What a lysine-rich protein surface asks of a nanobody

The surface in question is a shallow mix of grease and positive charge: part of a helix, the strands beside it and the loops between, with exposed aromatic side chains set among lysines. It belongs to an N-terminal domain-containing protein from Gammaproteobacteria, and the binder covering it is a nanobody, a single antibody domain that reaches its target largely through three loops, CDR1 to CDR3. All structures here, and every gain, loss or null result, are computed estimates, not measurements. Numbering runs sequentially along each chain shown.

Target sequence: MCNINAVTQSVYSAKNQELLDEHKQKFALSSEQWAGFRQWVEAGRKVKKGAKGCEIFMVCEKKVENEGKQEGDEDKKRQVVKSVYVFNKDHTEALEQSSQAH
Starting nanobody: EVKLVESGGGLVQPGGSLRLSCAASGSDFSKSHMGWYRQTPGKQRDLVADIDSDGSIFYGDSVKGRFTISRDNTKNTVYLQMNSLKPEDTAVYYCYGFNESGEVYWGQGTQVTVSS

A model of the two together, with the target as the first chain:
């Protein structure tokens, strides 16, 4: 089964899928939906006390300010690897309504 | 046992300032995510501000330019400096965080009341 970000609907990389699946087995989680803490709040959900997040690794692009940067030209970009924590939907609860905790 | 303890709440007049503190104990949160969340009575909850493990900071739109989050890693403490307070900032402010193992903790909350 394929884990996705619940907010962006993006499919995680193969390496992150391994990390997420291992985490699901370790904590007996079933949902394929994951998001960062902020993303869950944007989606109307709060991460429960005691929940364990999964550390995954994302390739991020950063603009590099260089001499001669011009409007319309392709910006120089540097790729960096950043670790982030994502939380399974089973570890969240709804913000605006009483809902069942999982 | 990990605990997050908020302090610094209280009653303040509109335009006033308060500084909230959240001290963590029982785990090292210096390389983890910490922040503030608030619950307005009878209203939607919102994320106020947080600071990531790499020092990246987020502010909710309603508090940008007025609130400043910071942390002191030697004390396992995060601070929220709240300036130019408005009545709509009245809420219970909760500290939250997750440590190196990714486990999420919430504080018990501190009341901030902005009223003349």
């Amino acid at each position: 089964m394929c884990n996705i970000n619940a907010v962006t609907q993006s499919v995680y990389s193969a390496k992150n899928q391994e990390l997420l699946d291992e985490h699901k087995q370790k904590f007996a989680l079933s949902s394929e939906q994951w998001a960062g803490f902020r993303q869950w709040v944007e989606a109307g959900r709060k991460v429960k006390k005691g929940a364990k997040g999964c550390e995954i690794f994302m390739v991020c692009e950063k603009k590099v300010e260089n001499e001669g940067k011009q409007e319309g030209d392709e910006d120089k970009k540097r790729q960096v690897v950043k670790s982030v924590y994502v939380f399974n939907k089973d570890h969240t609860e709804a913000l605006e309504q009483s809902s069942q905790a999982h | 046992e990990v605990k997050l303890v908020e302090s610094g709440g209280g009653l303040v007049q509109p335009g006033g300032s308060l500084r909230l503190s959240c001290a963590a104990s029982g785990s090292d949160f210096s390389k983890s995510h910490m922040g503030w969340y608030r619950q307005t009575p009878g209203k939607q909850r919102d994320l106020v501000a947080d600071i990531d493990s790499d020092g990246s900071i987020f502010y909710g739109d309603s508090v940008k330019g007025r609130f400043t989050i910071s942390r002191d890693n030697t004390k396992n403490t995060v601070y929220l400096q709240m300036n130019s307070l408005k009545p709509e900032d009245t809420a219970v402010y909760y500290c939250y965080g997750f440590n190196e193992s990714g486990e999420v903790y919430w504080g018990q909350g501190t009341q901030v009341t902005v009223s003349s």

On the target, the helix contributes Phe37, Arg38 and Val41. The strands add Lys46, Val47, Lys82 and Tyr85, and the loops add Lys48 to Gly53 and Phe87. In the starting model, the nanobody's CDR2 sets Asp50 against Arg38 and Asp54 against Lys82 in salt bridges, while Phe58 lies on Arg38. Its CDR3 places Tyr96, Phe98 and Val104 on the greasy patch around Phe37 and Phe87, and pairs its backbone with the target's at Gly102 and Val104. Framework Trp106 rests on Phe37 and the neighboring lysines. This design is the first reference; a mutated design replaces it only when it ranks higher.

What happens with His33Lys/Phe98Tyr, one change in CDR1 and one in CDR3? The pair ranks lower than the reference, which stays. His33 only grazes the target's Arg38, while Phe98 sits against Phe37, Tyr85 and Phe87; with both changed, the model finds no placement it trusts. A likely cost is the new positive charge near Arg38, though the round cannot separate the two mutations.

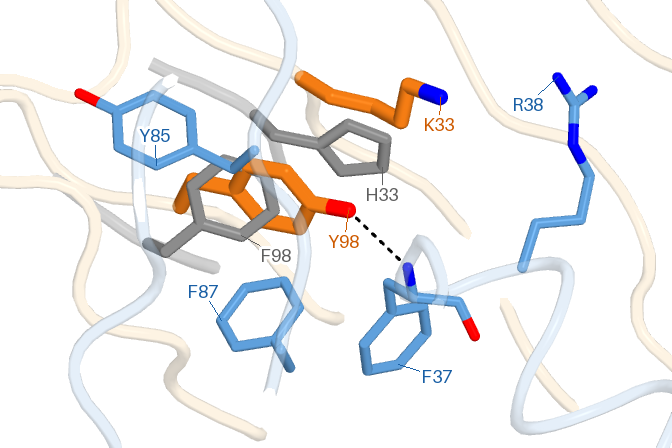
His33Lys and Phe98Tyr near target residues Phe37, Arg38, Tyr85 and Phe87, with old side chains gray, new ones orange and the target's blue. Throughout, dashed lines are the polar contacts of just the one model drawn; a bond that most other predictions lack is treated as absent in the text.

Can the binder take Asp52Glu/Phe58Thr/Phe98Leu? It underperforms the reference in silico, so none of the three is kept. Asp52 is only lightly in touch with Lys82, Phe58 covers Arg38, and Phe98 meets three aromatic residues. The variant has no reliable pose to compare. Losing the aromatic ring at 98 may be part of the problem, but three mutations moved together.

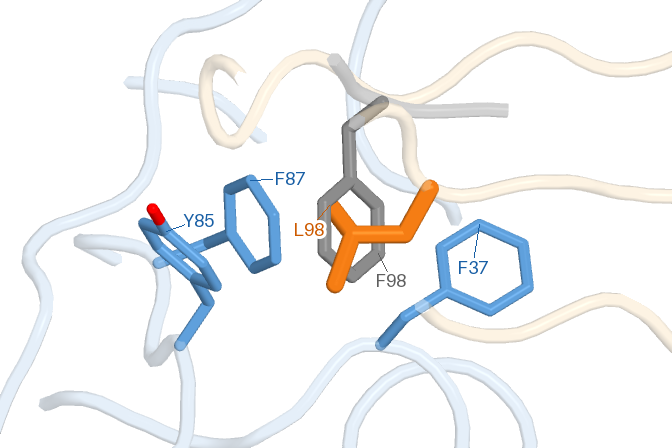
Phe98Leu beside the target's Phe37, Tyr85 and Phe87.

How does Asp54Ile/Val104Pro fare? It comes out behind in the prediction, and the reference is unchanged. Asp54 holds a salt bridge with Lys82; Val104 touches Val47 and Phe87 while its backbone pairs with that of Gly50 and Ala51. Neither arrangement can be confirmed in the variant. Proline is poorly suited to backbone pairing, so it is a plausible cost, though the lost charge at 54 could matter too.

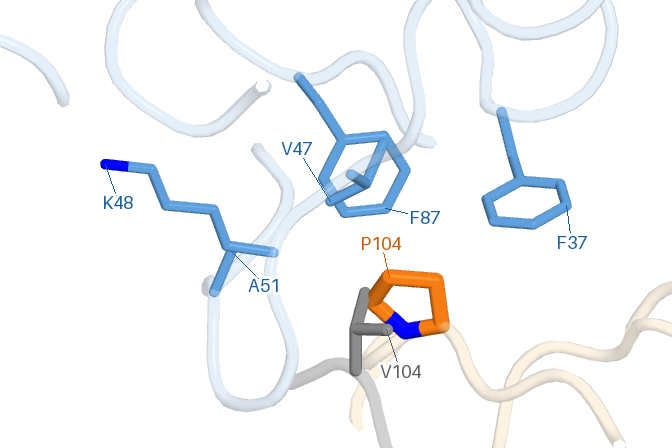
Val104Pro with target residues Phe37, Val47, Lys48, Ala51 and Phe87.

What if leucine enters twice, as Phe58Leu/Asn99Leu? By the model, this version is less likely to bind, and the reference carries on. Phe58 rests on Arg38, and Asn99 skims Tyr85; the variant's own contacts remain uncertain. Swapping a polar side chain for a greasy one at 99 may be unfavorable, but the double mutation does not prove it.

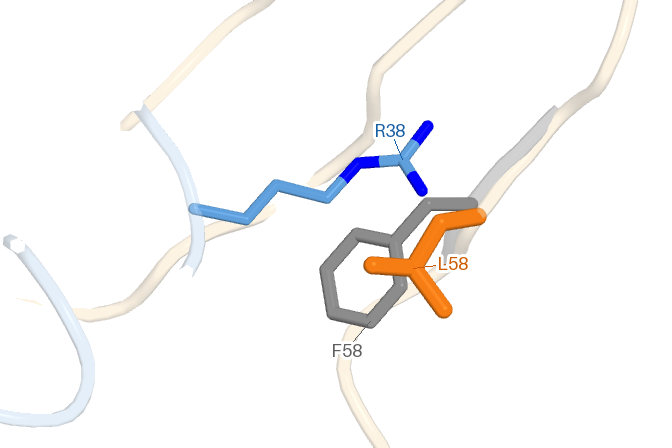
Phe58Leu, laid onto the earlier design's pose, beside the target's Arg38.

Does Ser101His, alone in CDR3, change the picture? It outperforms the reference in silico and becomes the new one. Because it is a single mutation, the gain belongs to it. Yet Ser101 and His101 both make only light contact with Lys52, Gly53 and Tyr85, so the contacts do not explain the improvement.

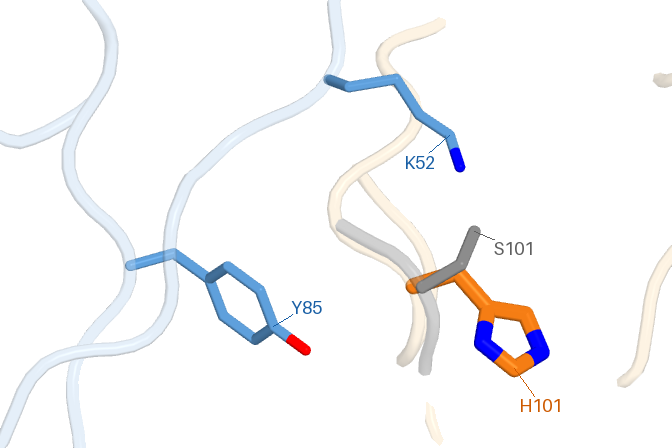
Ser101His near target residues Lys52 and Tyr85.

Would three greasy swaps suit CDR3: Tyr96Phe/Phe98Leu/Val104Ile? This design ranks far lower, and the reference keeps its place. All three positions face Phe37, with Phe98 and Val104 reaching Phe87 as well. Although the replacements are all hydrophobic, the model no longer places the binder with confidence. The missing aromatic ring at 98 is again a possible reason, not an isolated one.

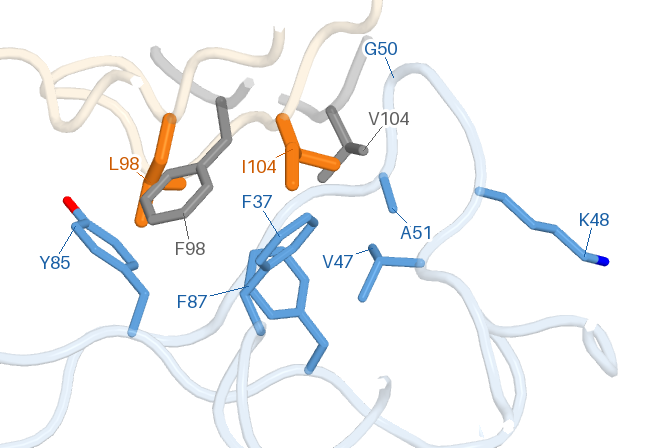
Val104Ile and Phe98Leu among target residues Phe37, Val47, Lys48, Gly50, Ala51, Tyr85 and Phe87.

What about Phe58Asn/Gly102Val/Val104Arg? The combination comes out far behind in the prediction and is dropped. It alters the residue over Arg38, the glycine whose backbone pairs with Gly53, and the valine in the greasy patch. No dependable pose emerges. Arginine's charge probably sits badly where Val104 meets Phe37, Val47 and Phe87, but the other two mutations may share the blame.

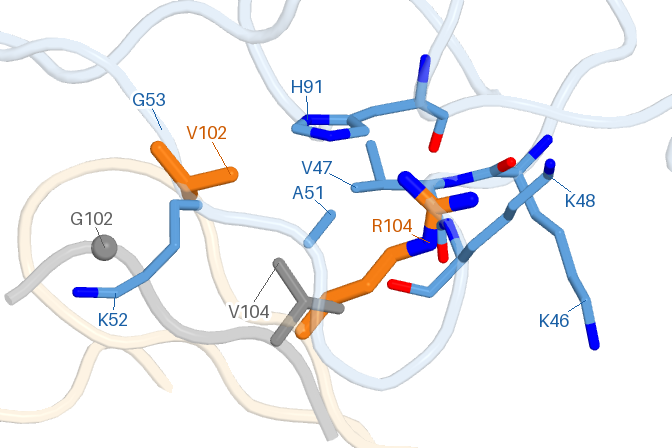
Val104Arg and Gly102Val, laid onto the earlier pose, near target residues Lys46, Val47, Lys48, Ala51, Lys52, Gly53 and His91.

And Phe98Tyr/Val104Phe, which puts an aromatic at both positions? It is more likely to bind, by the model, and becomes the reference. Tyr98 keeps Tyr85 but gives up Phe37 and Phe87. Phe104 holds Phe37, Val47 and Phe87 and retains the backbone pairing with Gly50 and Ala51. The larger greasy side chain at 104 may offset what 98 loses, though the two arrive together.

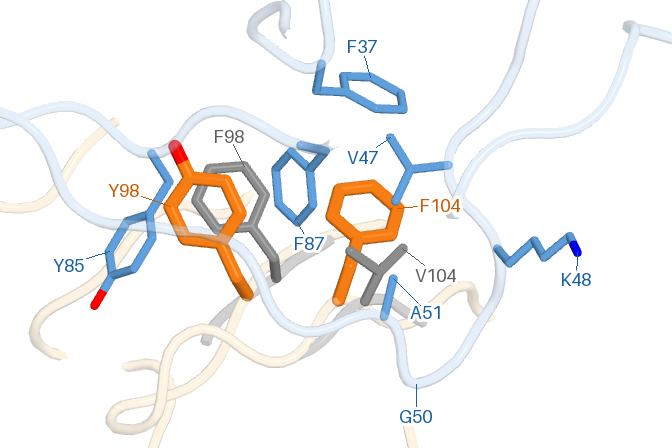
Val104Phe and Phe98Tyr beside target residues Phe37, Val47, Lys48, Gly50, Ala51, Tyr85 and Phe87.

Can Met34Ile/Asn99Asp/Glu100Arg improve on that? The trio ranks higher and is carried forward. Residue 34 has no steady target contact before or after. Asp99 now brushes Tyr85, and the backbone of Arg100 hydrogen-bonds to Tyr85, where Glu100 had only a light touch. That added bond is a reasonable explanation, but credit cannot be divided among the three.

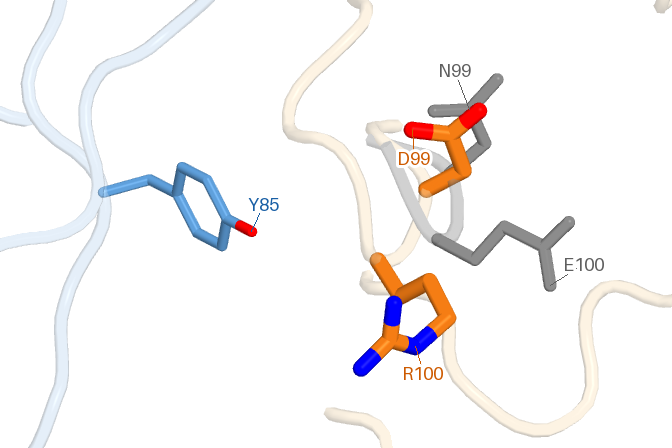
Glu100Arg and Asn99Asp near the target's Tyr85.

Is there room for a side chain at Gly102, as in Gly102Asp? In the prediction this design comes out far behind, and the reference stands. Only one residue changes, so the drop is its own. Gly102 pairs backbone to backbone with Gly53, and the variant has no confident pose in which to find that link. Glycine has no side chain, so even a modest one may crowd this close approach.

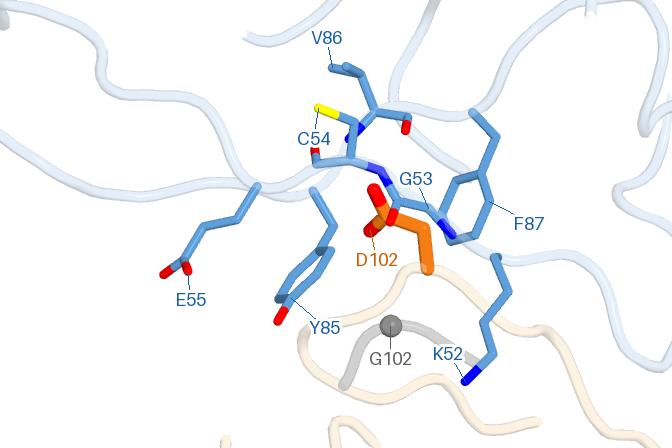
Gly102Asp, laid onto the earlier pose, near target residues Lys52, Gly53, Cys54, Glu55, Tyr85, Val86 and Phe87.

What does His33Trp/Glu103Ile do, trading one charge for grease? It outperforms the reference in silico and takes over. Trp33 now lies against Phe37, which His33 did not steadily reach. Ile103 still touches Gly50 and Lys52, but Glu103's salt bridge with Lys52 is gone. The new aromatic contact plausibly outweighs that loss, although neither mutation is tested alone.

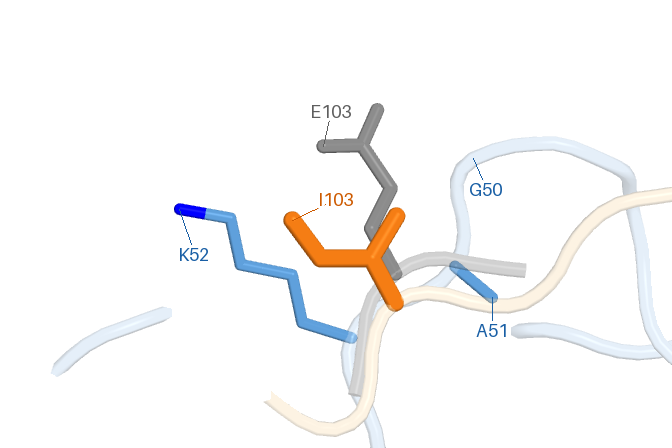
Glu103Ile beside target residues Gly50, Ala51 and Lys52.

How about Asp54Glu/Tyr96Arg/Gly102Leu? This version is far less likely to bind, by the model, and is set aside. Asp54 makes only slight contact with Lys82 by this stage, Tyr96 covers Phe37, and Gly102 keeps its backbone pairing with Gly53. The model offers no trustworthy new pose. Bulk at 102 is a likely contributor, since Gly102Asp falls far behind on its own, but the other changes remain possible causes.

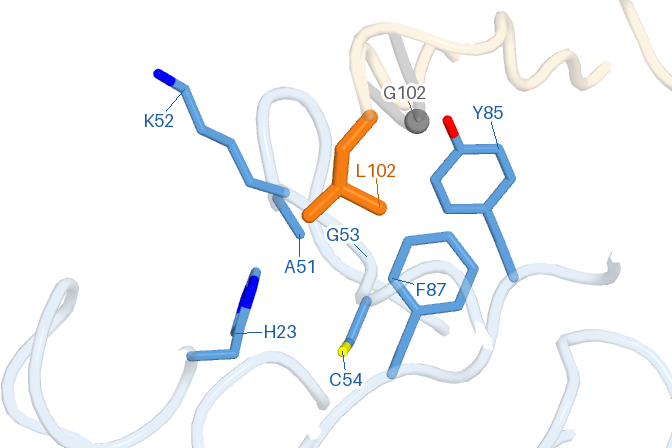
Gly102Leu, laid onto the earlier pose, near target residues His23, Ala51, Lys52, Gly53, Cys54, Tyr85 and Phe87.

Does Tyr96Leu/Gly102Arg/Phe104Pro hold the same site? It ranks far lower, and the reference is kept. Here the binder is modelled elsewhere on the target: Leu96 meets Phe57 and Val81, Arg102 lies on Val59 and hydrogen-bonds to Gln79, and Pro104 touches Val59 and Val81. The original contacts with Phe37, Gly53 and Phe87 are lost. Removing the large aromatic at 104 may weaken the hold on the first site, but the shift belongs to the trio.

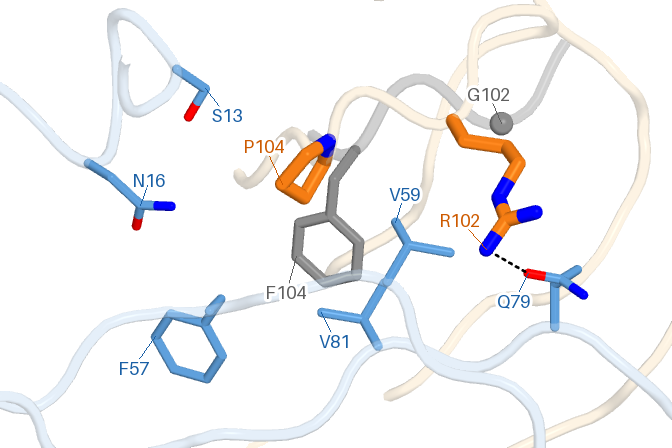
Phe104Pro and Gly102Arg in the new pose, with the old binder laid over it and target residues Ser13, Asn16, Phe57, Val59, Gln79 and Val81.

What comes of Ser56Asp/Phe58Val/Tyr96Val, which adds an acid and trims two aromatics? The design comes out ahead in the prediction and becomes the reference. Asp56 forms a salt bridge with Lys82 where Ser56 made only light contact. Val58 still covers Arg38, and Val96 still meets Phe37. The added pairing of opposite charges is a plausible source of the gain, without being proved as the sole one.

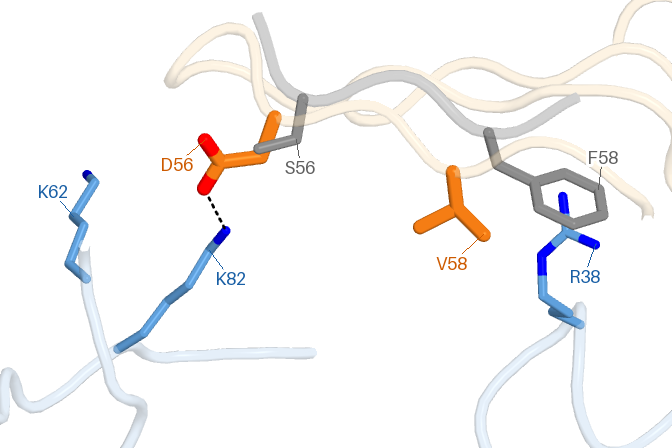
Phe58Val and Ser56Asp near target residues Arg38, Lys62 and Lys82.

Can that reference absorb Val58Leu/Tyr98Gly/Phe104Tyr? It falls far behind in silico, and nothing is carried forward. Val58 sits on Arg38, Tyr98 on Tyr85 and Phe87, and Phe104 on Phe37, Val47 and Phe87. None of these can be traced confidently in the variant. Glycine strips away the aromatic side chain at 98, a likely loss, though not a separately tested one.

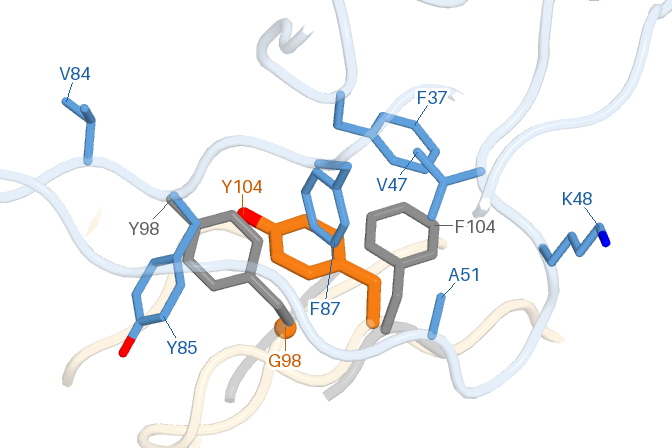
Phe104Tyr and Tyr98Gly near target residues Phe37, Val47, Lys48, Ala51, Val84, Tyr85 and Phe87.

And what of Asp99Leu/His101Tyr/Phe104Tyr? It ranks far lower, leaving the reference as it is. Asp99 lightly touches Tyr85, the backbone of His101 hydrogen-bonds to Lys52, and Phe104 fills the greasy patch. The variant yields no firm pose. Tyrosine's polar hydroxyl may be unwelcome at 104, but the three changes cannot be untangled.

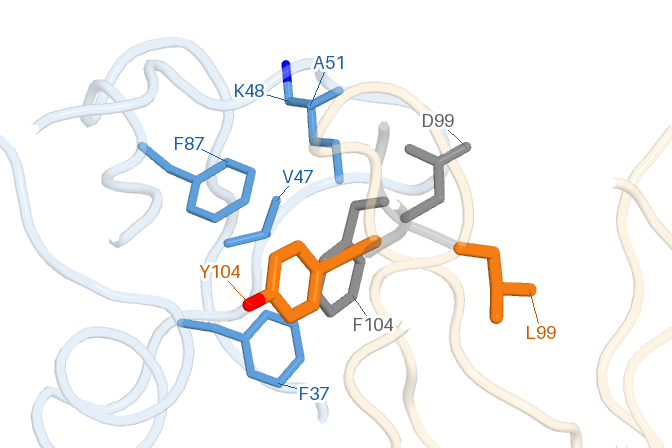
Phe104Tyr and Asp99Leu near target residues Phe37, Val47, Lys48, Ala51 and Phe87.

The overall best is therefore the design that gained Ser56Asp/Phe58Val/Tyr96Val, built on the earlier mutations that were kept. It is predicted to be far more likely to bind than the starting nanobody, and its modelled interface is confident.

Final nanobody: EVKLVESGGGLVQPGGSLRLSCAASGSDFSKSWIGWYRQTPGKQRDLVADIDSDGDIVYGDSVKGRFTISRDNTKNTVYLQMNSLKPEDTAVYYCVGYDRHGIFYWGQGTQVTVSS

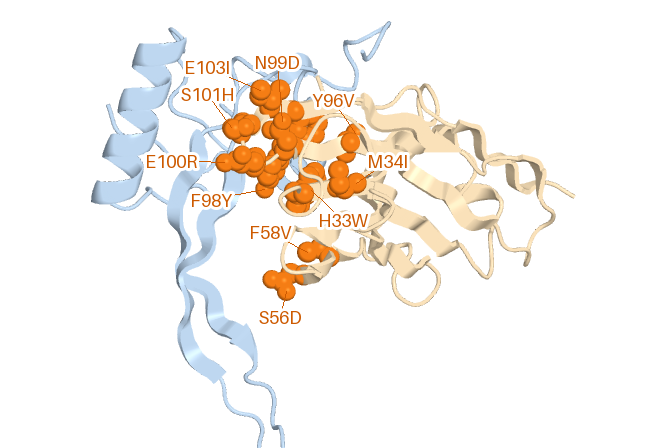
The whole final complex, with the target pale blue, the binder pale orange and the side chains that differ from the start as orange spheres.

What does this target want from a binder? The predictions favor a greasy, largely aromatic center. Phe104 suits the patch formed by Phe37, Val47 and Phe87; proline, arginine, isoleucine and tyrosine at 104 all appear in lower-ranked combinations. Position 98 favors an aromatic: phenylalanine and tyrosine both occur in references, whereas leucine and glycine appear only in designs that fall behind. Trp33 adds contact with Phe37, while lysine there is a doubtful choice.

Around that center, the predictions favor acids facing the target's positive charges. In the final model Asp50 pairs with Arg38, and Asp52 and Asp56 pair with Lys82. Val58 covers Arg38 and Val96 meets Phe37, so neither place demands an aromatic. Polar residues look safer than leucine at 99, and His101 helps by itself for reasons the contacts leave open.

Above all, keep Gly102. Aspartate there is costly alone, and valine, leucine and arginine each appear in combinations that fall far behind. Preserve the backbone pairing at 102 and 104 as well, and treat framework Trp106, never varied here, as part of the modelled interface. Where mutations came in groups, these lessons are leads to test one at a time.